User: The target is transcription elongation factor Spt4 from Thermoproteota.

Target sequence: MGRRVKVPPFKACRRCKSLVPREATRCSVCGSTDLTEDWEGVVIILDPEKSLIAKKLEITRPGRYALKVR

Starting antibody Fv, numbered sequentially along each chain: VH: QVQLQESGPGLVKPSQTLSLTCSFSGFSLTRKLMAVGWIRQPSGKGLEWLAHISYDDEKFYNPSLKSRLTISKDTSKNQVSLKITSVTAADTAVYFCARVDDQSKYIDSWGQGTLVTVSS VL: DIQMTQSTSSLSASVGDRVTITCRASQSIDSDLNWYQQKPGKAVKLLIYWASRLRSGVPSRFSGSGSGTDYTLTISSLQQEDFATYFCQQMNNGLITFGQGTKLEIK

Predicted starting complex, target first:
């Protein structure tokens, strides 16, 4: 199978793992400026109260998140 | 099952430092982007947020009061403390401890509050 | 700083009335607007979060709406236990501000 991407359209926040646009200078969720392109995997949380993965990742807000952030 | 309880001096003289402690149970301050903080309410007036401290020790202060406020936590004791220096009668209020969710941007649990009176 | 304004400080109503309480932000907030209920002698209670989401355990007669700068809390059929003070709140970059509160009184 091919390699996972390339240049992703998003950066990830190291504090909260939220995915933000590449051009962002800060995380729209937690306000951190610690953003990285070194992330992998996408989790989309629609309803964190009903999501087992959101509970495991301690996510309480709907959104797009990186599974792993370096 | 989440409970937060405020502890304070009741009465403080002007110019002194007000110290408050919040003891909480039913959770630990270890979950990402969870925080504990302080809100006050002077008699017959609205709510004023003072400060909160997050699981990773990041601190947020009301800008209009920042020079007088110090917040700290002791995670092993499930406690958060606030100091307010140089108090005046304007600091007389009910002080609430509360759990803040920095990710969801709301306050999900409040203590009952403790009255602090600043009087000679 | 984002300021929150509840222009009505006190509102009189009767049991059974439909009541609407308003809150305005000084600049657009991304629907991250929350509503709280305060009764004397009781802990403050989160009712509505993210403008319109009802917290678990809150009666369905409570609802919230709005976007941008203008938000409302509605009680569809007022009950005796709903007489309280209601506050809106937002958080931006970790800084929290409340509206001034609207006290709902028995007519």
């Amino acid at each position: 199978m091919g390699r996972r991407v390339k240049v992703p359209p998003f950066k990830a926040c190291r504090r909260c793992k939220s995915l933000v646009p590449r051009e962002a200078t800060r995380c729209s969720v937690c306000g951190s400026t610690d953003l990285t392109e070194d992330w992998e995997g996408v989790v989309i949380i629609l309803d964190p109260e009903k999501s087992l993965i959101a509970k495991k990742l301690e996510i309480t807000r709907p959104g797009r998140y990186a599974l792993k952030v370096r | 099952q989440v409970q937060l309880q405020e502890s304070g001096p009741g009465l403080v003289k002007p110019s002194q430092t007000l110290s408050l402690t919040c003891s909480f149970s039913g959770f630990s301050l270890t979950r990402k982007l969870m925080a504990v903080g302080w809100i006050r309410q002077p008699s017959g007036k609205g709510l004023e947020w003072l400060a909160h401290i997050s699981y990773d020790d990041e601190k947020f202060y009301n800008p209009s009061l920042k020079s007088r406020l110090t917040i700290s936590k002791d995670t092993s004791k499930n406690q958060v403390s606030l100091k307010i220096t140089s108090v005046t009668a304007a600091d007389t209020a009910v002080y609430f401890c509360a759990r803040v969710d920095d990710q969801s941007k709301y306050i999900d649990s409040w203590g009952q509050g403790t009255l602090v009176t600043v009087s000679s | 700083d984002i300021q929150m304004t509840q222009s009505t400080s006190s509102l009189s109503a009767s049991v059974g009335d439909r009541v609407t309480i308003t809150c305005r932000a000084s600049q657009s907030i991304d629907s991250d607007l929350n509503w709280y209920q305060q009764k004397p002698g009781k802990a403050v209670k989160l009712l509505i979060y993210w403008a319109s989401r009802l917290r678990s355990g809150v009666p369905s007669r409570f609802s919230g709406s709005g976007s941008g700068t203008d938000y409302t809390l509605t009680i569809s059929s007022l009950q005796q236990e709903d007489f309280a003070t209601y506050f809106c709140q937002q958080m931006n970059n970790g800084l929290i501000t409340f509206g001034q509160g609207t006290k709902l009184e028995i007519k």

Every structure and binding effect discussed here is a computational prediction, not a measurement.

Compare the VH p.Leu33Ile candidate with the starting design: which binds the target more tightly?

Advisor: The starting design is predicted to. Its VH Leu33, in CDR-H1, rests against target Arg15 and Cys16, whereas isoleucine cannot be placed reliably. Branching closer to the backbone may fit poorly, but no dependable contacts confirm this.

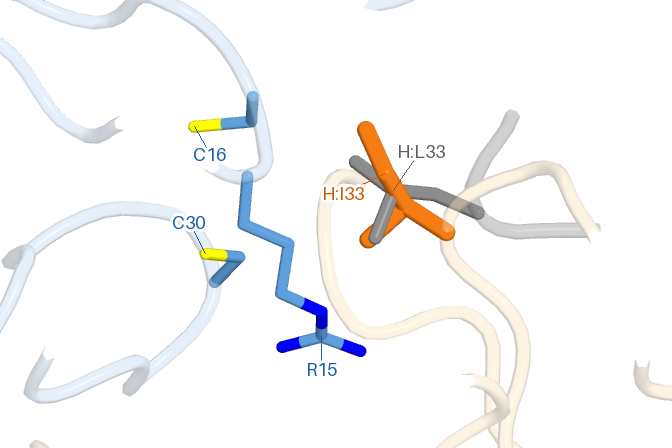
VH p.Leu33Ile, with the old side chain in gray, the new one in orange, and target Arg15, Cys16 and Cys30 in blue. Throughout, dashed lines are the polar contacts of just the one model drawn; only those that persist from model to model count as bonds in the text.

User: Would VH p.Ser104Ala hurt the binder's grip on the target?

Advisor: No, it is predicted to improve it greatly. In CDR-H3, VH Ser104 hydrogen-bonds to the backbone and side chain of target Thr60. Alanine only grazes target Thr60 and Arg61, and VH Gln103 stops packing against that arginine. These losses do not explain the gain, though a methyl group may cost less to bury than a hydroxyl. This candidate becomes the running best.

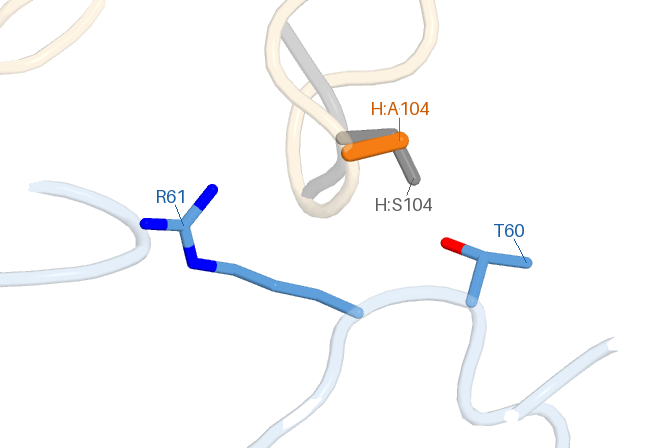
VH p.Ser104Ala beside target Thr60 and Arg61.

User: What happens to binding when the binder carries VH p.Glu58Leu and VH p.Lys105Ser?

Advisor: Predicted binding deteriorates sharply, so neither is kept. VH Glu58 in CDR-H2 lies against target Arg15. VH Lys105 in CDR-H3 hydrogen-bonds to the backbone of target Ser28 and Val29 and packs against target Val29 and Arg61. Neither replacement has a trustworthy modelled position. Serine probably lacks lysine's reach, and leucine removes a negative charge beside an arginine, so either could be responsible.

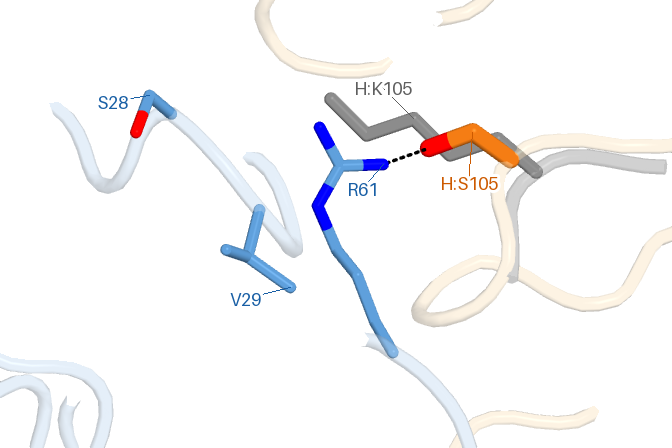
VH p.Lys105Ser with target Ser28, Val29 and Arg61.

User: Identify the impact of VH p.Arg31Tyr with VH p.Asp56Phe on binding strength.

Advisor: Computed binding strength decreases greatly, and the running best stands. VH Arg31 in CDR-H1 leans on target Glu58, while VH Asp56 in CDR-H2 forms a salt bridge with target Arg15. Where the aromatic replacements sit is uncertain. Phenylalanine cannot form that bridge, a plausible cost that this pair does not isolate.

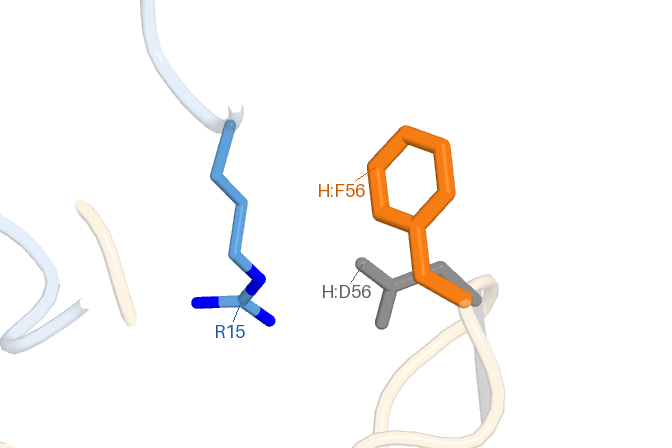
VH p.Asp56Phe near target Arg15, with the candidate laid onto the earlier design's pose.

User: Which binds more tightly, the running best or a candidate with VH p.Phe60Tyr and VL p.Asn93Tyr?

Advisor: The candidate is predicted to, and it becomes the running best. VH Phe60 in CDR-H2 only brushes target Arg15 and Cys30, whereas tyrosine, with its added hydroxyl, hydrogen-bonds to that arginine and the cysteine's backbone. In CDR-L3, VL Tyr93 keeps asparagine's contact with target Arg26 and extends to target Gly31. Either substitution, or both, may contribute.

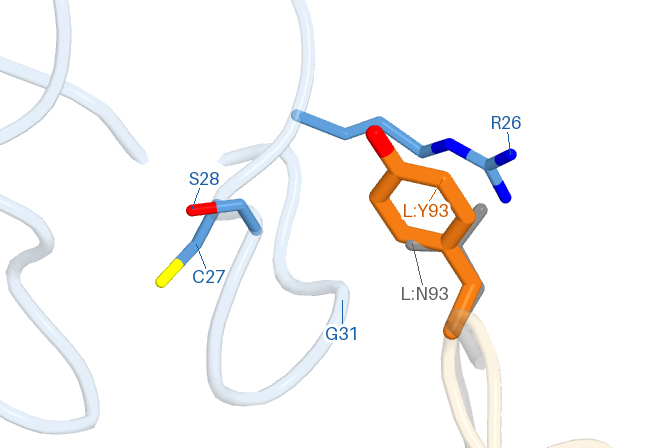
VL p.Asn93Tyr beside target Arg26, Cys27, Ser28 and Gly31.

User: Would VH p.Leu33Phe with VH p.Ala104His hurt the grip?

Advisor: Yes, it is expected to weaken binding severely, so both are dropped. VH Phe33 retains leucine's contact with target Cys16 but not with target Arg15. VH His104 sits against target Thr60, as alanine does in the running best. VH Lys32 loses its contacts with target Glu58, while VL Tyr93 gains packing and a backbone hydrogen bond with target Ser28. One or both rings may be too bulky.

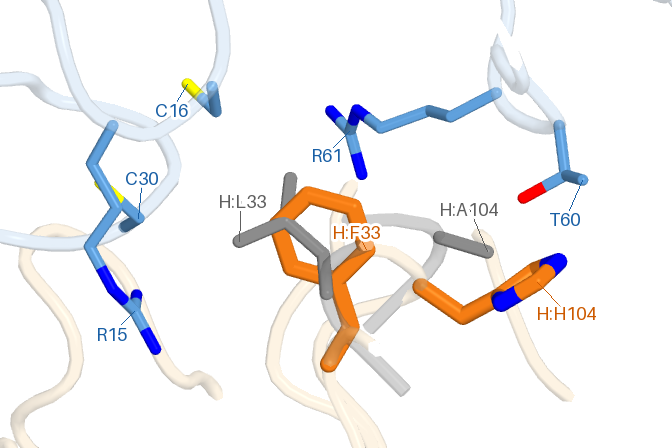
VH p.Leu33Phe and VH p.Ala104His with target Arg15, Cys16, Cys30, Thr60 and Arg61.

User: What happens when the running best carries VH p.Ala104Ser?

Advisor: Modelled binding deteriorates greatly, so alanine stays. Serine trades packing against target Thr60 for a hydrogen bond. VH Gln103 shifts its packing from target Ile59 to Arg61, VH Lys105 stops resting on that arginine, and VL Arg53 loses its salt bridge to target Asp47. Alanine now outperforms serine in two backgrounds, suggesting that this site prefers a small nonpolar group to a hydrogen-bonding one.

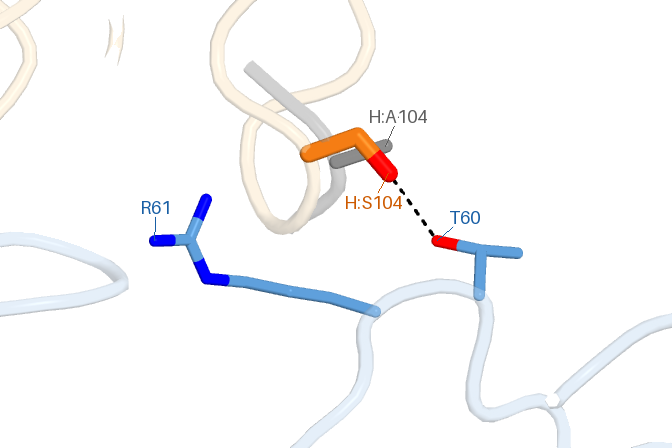
VH p.Ala104Ser next to target Thr60 and Arg61.

User: Identify the impact of VH p.Asp56Ala with VH p.Asp102Leu.

Advisor: Predicted binding strength decreases, and the pair is not kept. VH Ala56 gives up the salt bridge to target Arg15, while VH Leu102 in CDR-H3, like the aspartate before it, only skims the target. VH Glu58 gains a bridge to target Arg15 and VH Leu33 reaches target Cys30, but VH Lys32 releases target Glu58. Removing two acids near an arginine may cost more than the new contacts repay.

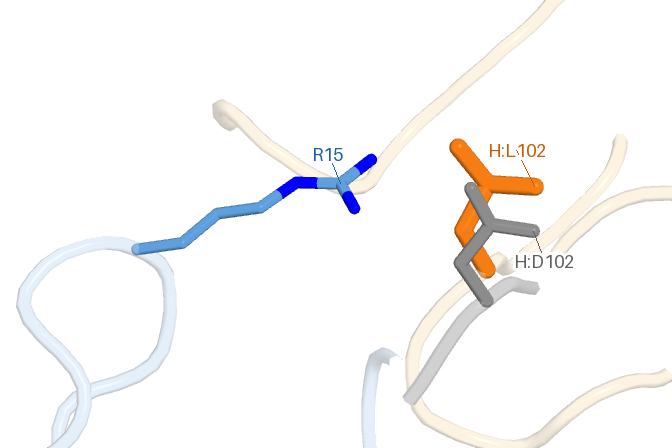
VH p.Asp102Leu near target Arg15.

User: Compare a candidate carrying VH p.Arg31Ala and VL p.Arg53Tyr with the running best: which binds more tightly?

Advisor: The running best does, by a wide predicted margin. VH residue 31 hardly meets target Glu58 as either arginine or alanine. VL Arg53 in CDR-L2, however, forms salt bridges with target Asp47 and Glu49, and tyrosine finds no stable contact. Hydrogen bonds from VH Lys32 to target Glu58 and from VH Gln103 to the target Thr60 side chain also disappear. The lost charge pairing seems the likeliest cause.

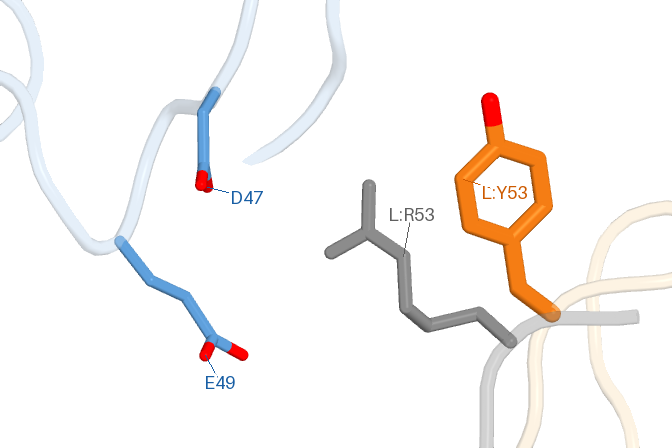
VL p.Arg53Tyr with target Asp47 and Glu49.

User: Would VH p.Arg31Gln hurt the grip?

Advisor: No, predicted binding holds steady, and the running best is unchanged. Glutamine, like arginine, makes only glancing contact with target Glu58, and VH Gln103 gains a hydrogen bond to that residue's backbone. A positive charge at VH position 31 appears dispensable.

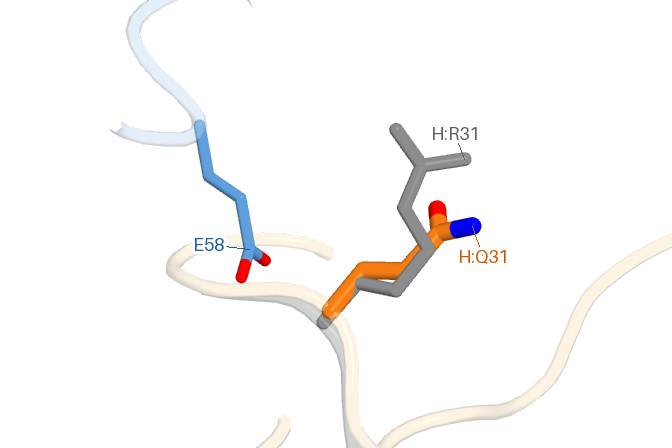
VH p.Arg31Gln beside target Glu58.

User: What happens to binding with VH p.Lys32Arg?

Advisor: Binding is expected to stay level, so lysine remains. Both CDR-H1 residues make a backbone hydrogen bond with target Glu58 and hold a positive charge near target Lys17. Arginine adds a hydrogen bond to the backbone of target Arg15 but loses packing against target Glu58, perhaps an even exchange.

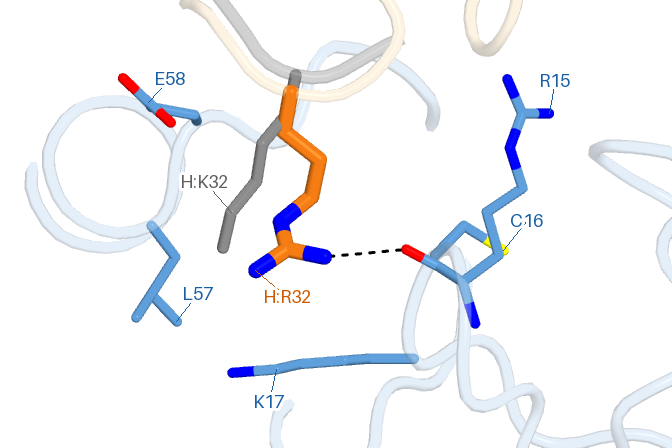
VH p.Lys32Arg among target Arg15, Cys16, Lys17, Leu57 and Glu58.

User: Identify the impact of VH p.Gln103Trp with VL p.Trp50Val.

Advisor: Computed binding strength falls steeply, and neither is carried forward. VH Gln103 in CDR-H3 lies against target Val29 and Ile59 and hydrogen-bonds to the backbone and side chain of target Thr60. Tryptophan loses those bonds, although it contacts target Cys16, Glu58, Ile59 and Arg61 and hydrogen-bonds to target Tyr65. In CDR-L2, VL Trp50 covers target Arg61 and Pro62, whereas valine scarcely reaches the proline. Either loss could outweigh the new contacts.

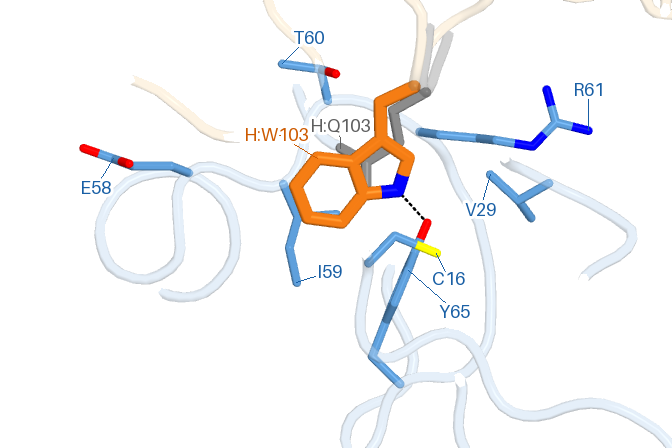
VH p.Gln103Trp with target Cys16, Val29, Glu58, Ile59, Thr60, Arg61 and Tyr65.

User: Which binds more tightly, the VL p.Tyr93Phe candidate or the running best?

Advisor: Neither; they look equivalent in the predictions, so tyrosine stays. Both rings rest on target Arg26 and Gly31, suggesting that the hydroxyl adds little. VH Lys32 stops packing against target Glu58 without evident cost.

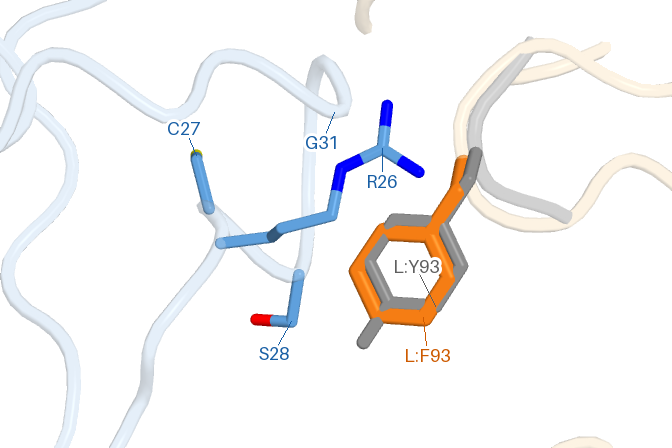
VL p.Tyr93Phe beside target Arg26, Cys27, Ser28 and Gly31.

User: Would VH p.Lys32Asn with VL p.Tyr93Leu hurt the grip?

Advisor: Yes, predicted binding is much weaker, and the running best stands. VH Lys32 contacts target Glu58 and VL Tyr93 contacts target Arg26 and Gly31, but their replacements cannot be located with confidence. Losing lysine's length or tyrosine's flat ring might matter, and the effects cannot be separated.

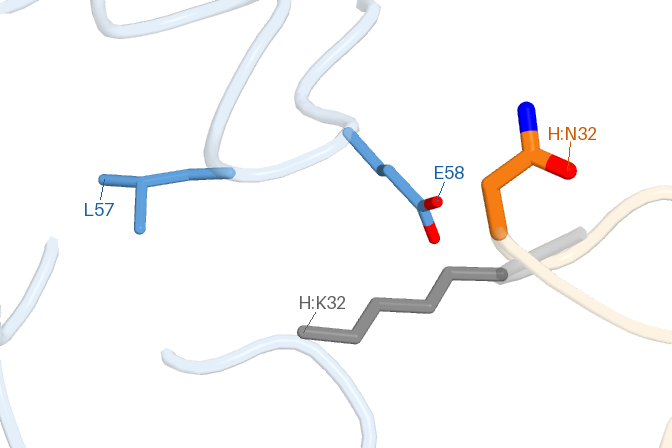
VH p.Lys32Asn near target Leu57 and Glu58.

User: What happens when the binder carries VH p.Glu58Asp and VH p.Tyr60Glu?

Advisor: Binding is predicted to improve, making this the running best. VH Asp58 keeps glutamate's packing against target Arg15 and adds a salt bridge to it. VH Glu60 has no lasting target contact, giving up tyrosine's hydrogen bonds to target Arg15 and Cys30. VH Lys32 loses its contacts with target Glu58 but also escapes the like charge of target Lys17. Better charge pairing may outweigh the losses, though neither substitution can take sole credit.

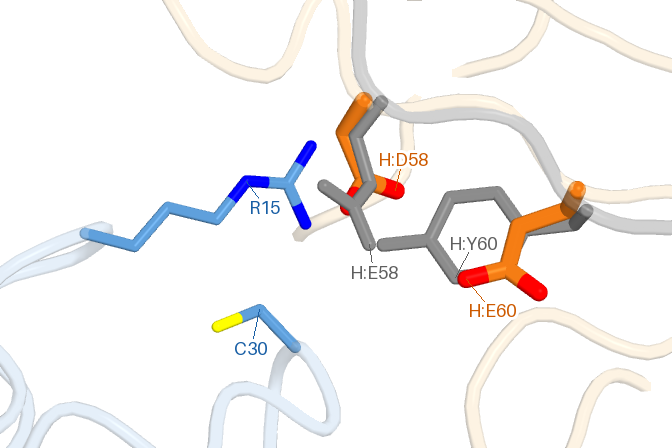
VH p.Glu58Asp and VH p.Tyr60Glu with target Arg15 and Cys30.

User: Identify the impact of VH p.Ser54Arg with VH p.Asp56Thr.

Advisor: Modelled binding strength decreases greatly, so the pair is dropped. In CDR-H2, VH Ser54 hydrogen-bonds to target Arg15 and VH Asp56 forms a salt bridge with it. Arginine instead brings a positive charge close, and threonine makes no steady contact. Target Arg15 also loses packing from VH Asp58 and a salt bridge from VH Asp102. Together, the substitutions probably disrupt its acidic surroundings.

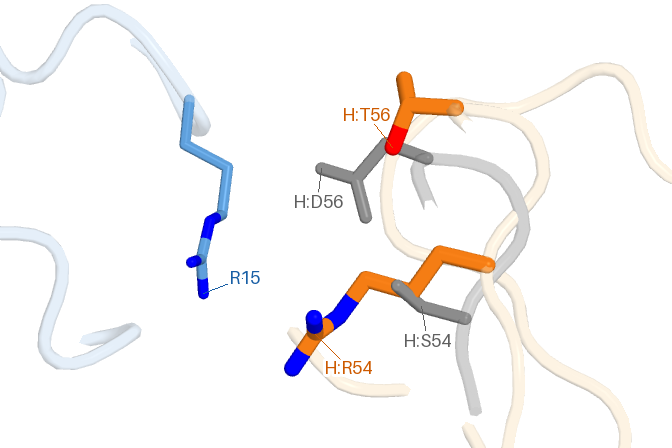
VH p.Ser54Arg and VH p.Asp56Thr around target Arg15.

User: Which design is best overall?

Advisor: It is the one carrying VH p.Glu58Asp, VH p.Phe60Glu, VH p.Ser104Ala and VL p.Asn93Tyr relative to the starting design. Its predicted binding is far better than at the start, and its interface is modelled with confidence.

Its sequence is: VH: QVQLQESGPGLVKPSQTLSLTCSFSGFSLTRKLMAVGWIRQPSGKGLEWLAHISYDDDKEYNPSLKSRLTISKDTSKNQVSLKITSVTAADTAVYFCARVDDQAKYIDSWGQGTLVTVSS VL: DIQMTQSTSSLSASVGDRVTITCRASQSIDSDLNWYQQKPGKAVKLLIYWASRLRSGVPSRFSGSGSGTDYTLTISSLQQEDFATYFCQQMNYGLITFGQGTKLEIK

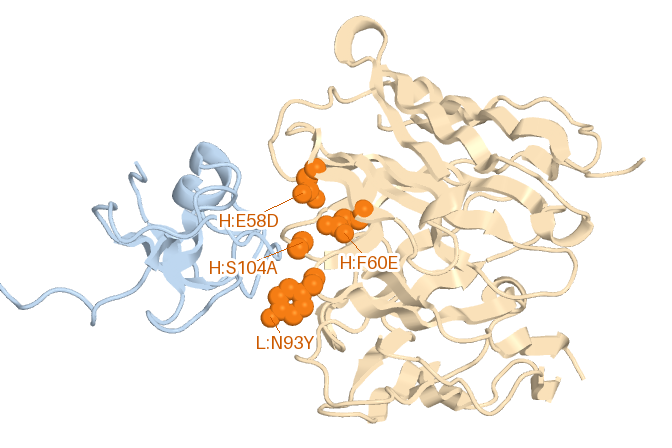
The whole final complex, with the target in pale blue, the binder in pale orange and side chains that differ from the start as orange spheres.

User: What does this target want from a binder?

Advisor: The predictions favor acidic and small polar side chains around target Arg15: VH Asp56, Asp58 and Asp102 for salt bridges and VH Ser54 for a hydrogen bond, with VH Leu33 packing alongside. At target Thr60 they favor small, nonpolar VH Ala104, the clearest individual preference, with hydrogen bonds supplied by VH Asp101 and Gln103. Nearby, the long VH Lys105 reaches target Ser28 and Val29.

The favored design also pairs positive VL Arg53 with target Asp47 and Glu49, and negative VL Asp32 with target Arg61. Aromatic rings supply packing: VL Tyr49 against target Glu49, VL Trp50 against target Arg61 and Pro62, and tyrosine or phenylalanine at VL position 93 against target Arg26. Glutamine at VH position 31 and arginine at VH position 32 appear tolerated.

The predictions argue against serine at VH position 104 and isoleucine at VH position 33. With less certainty, because the substitutions come in pairs, they also disfavor bulky rings at VH positions 33, 103 and 104, shortening VH Lys105 or VL Trp50, neutralizing VL Arg53, and removing acids or adding positive charge around target Arg15.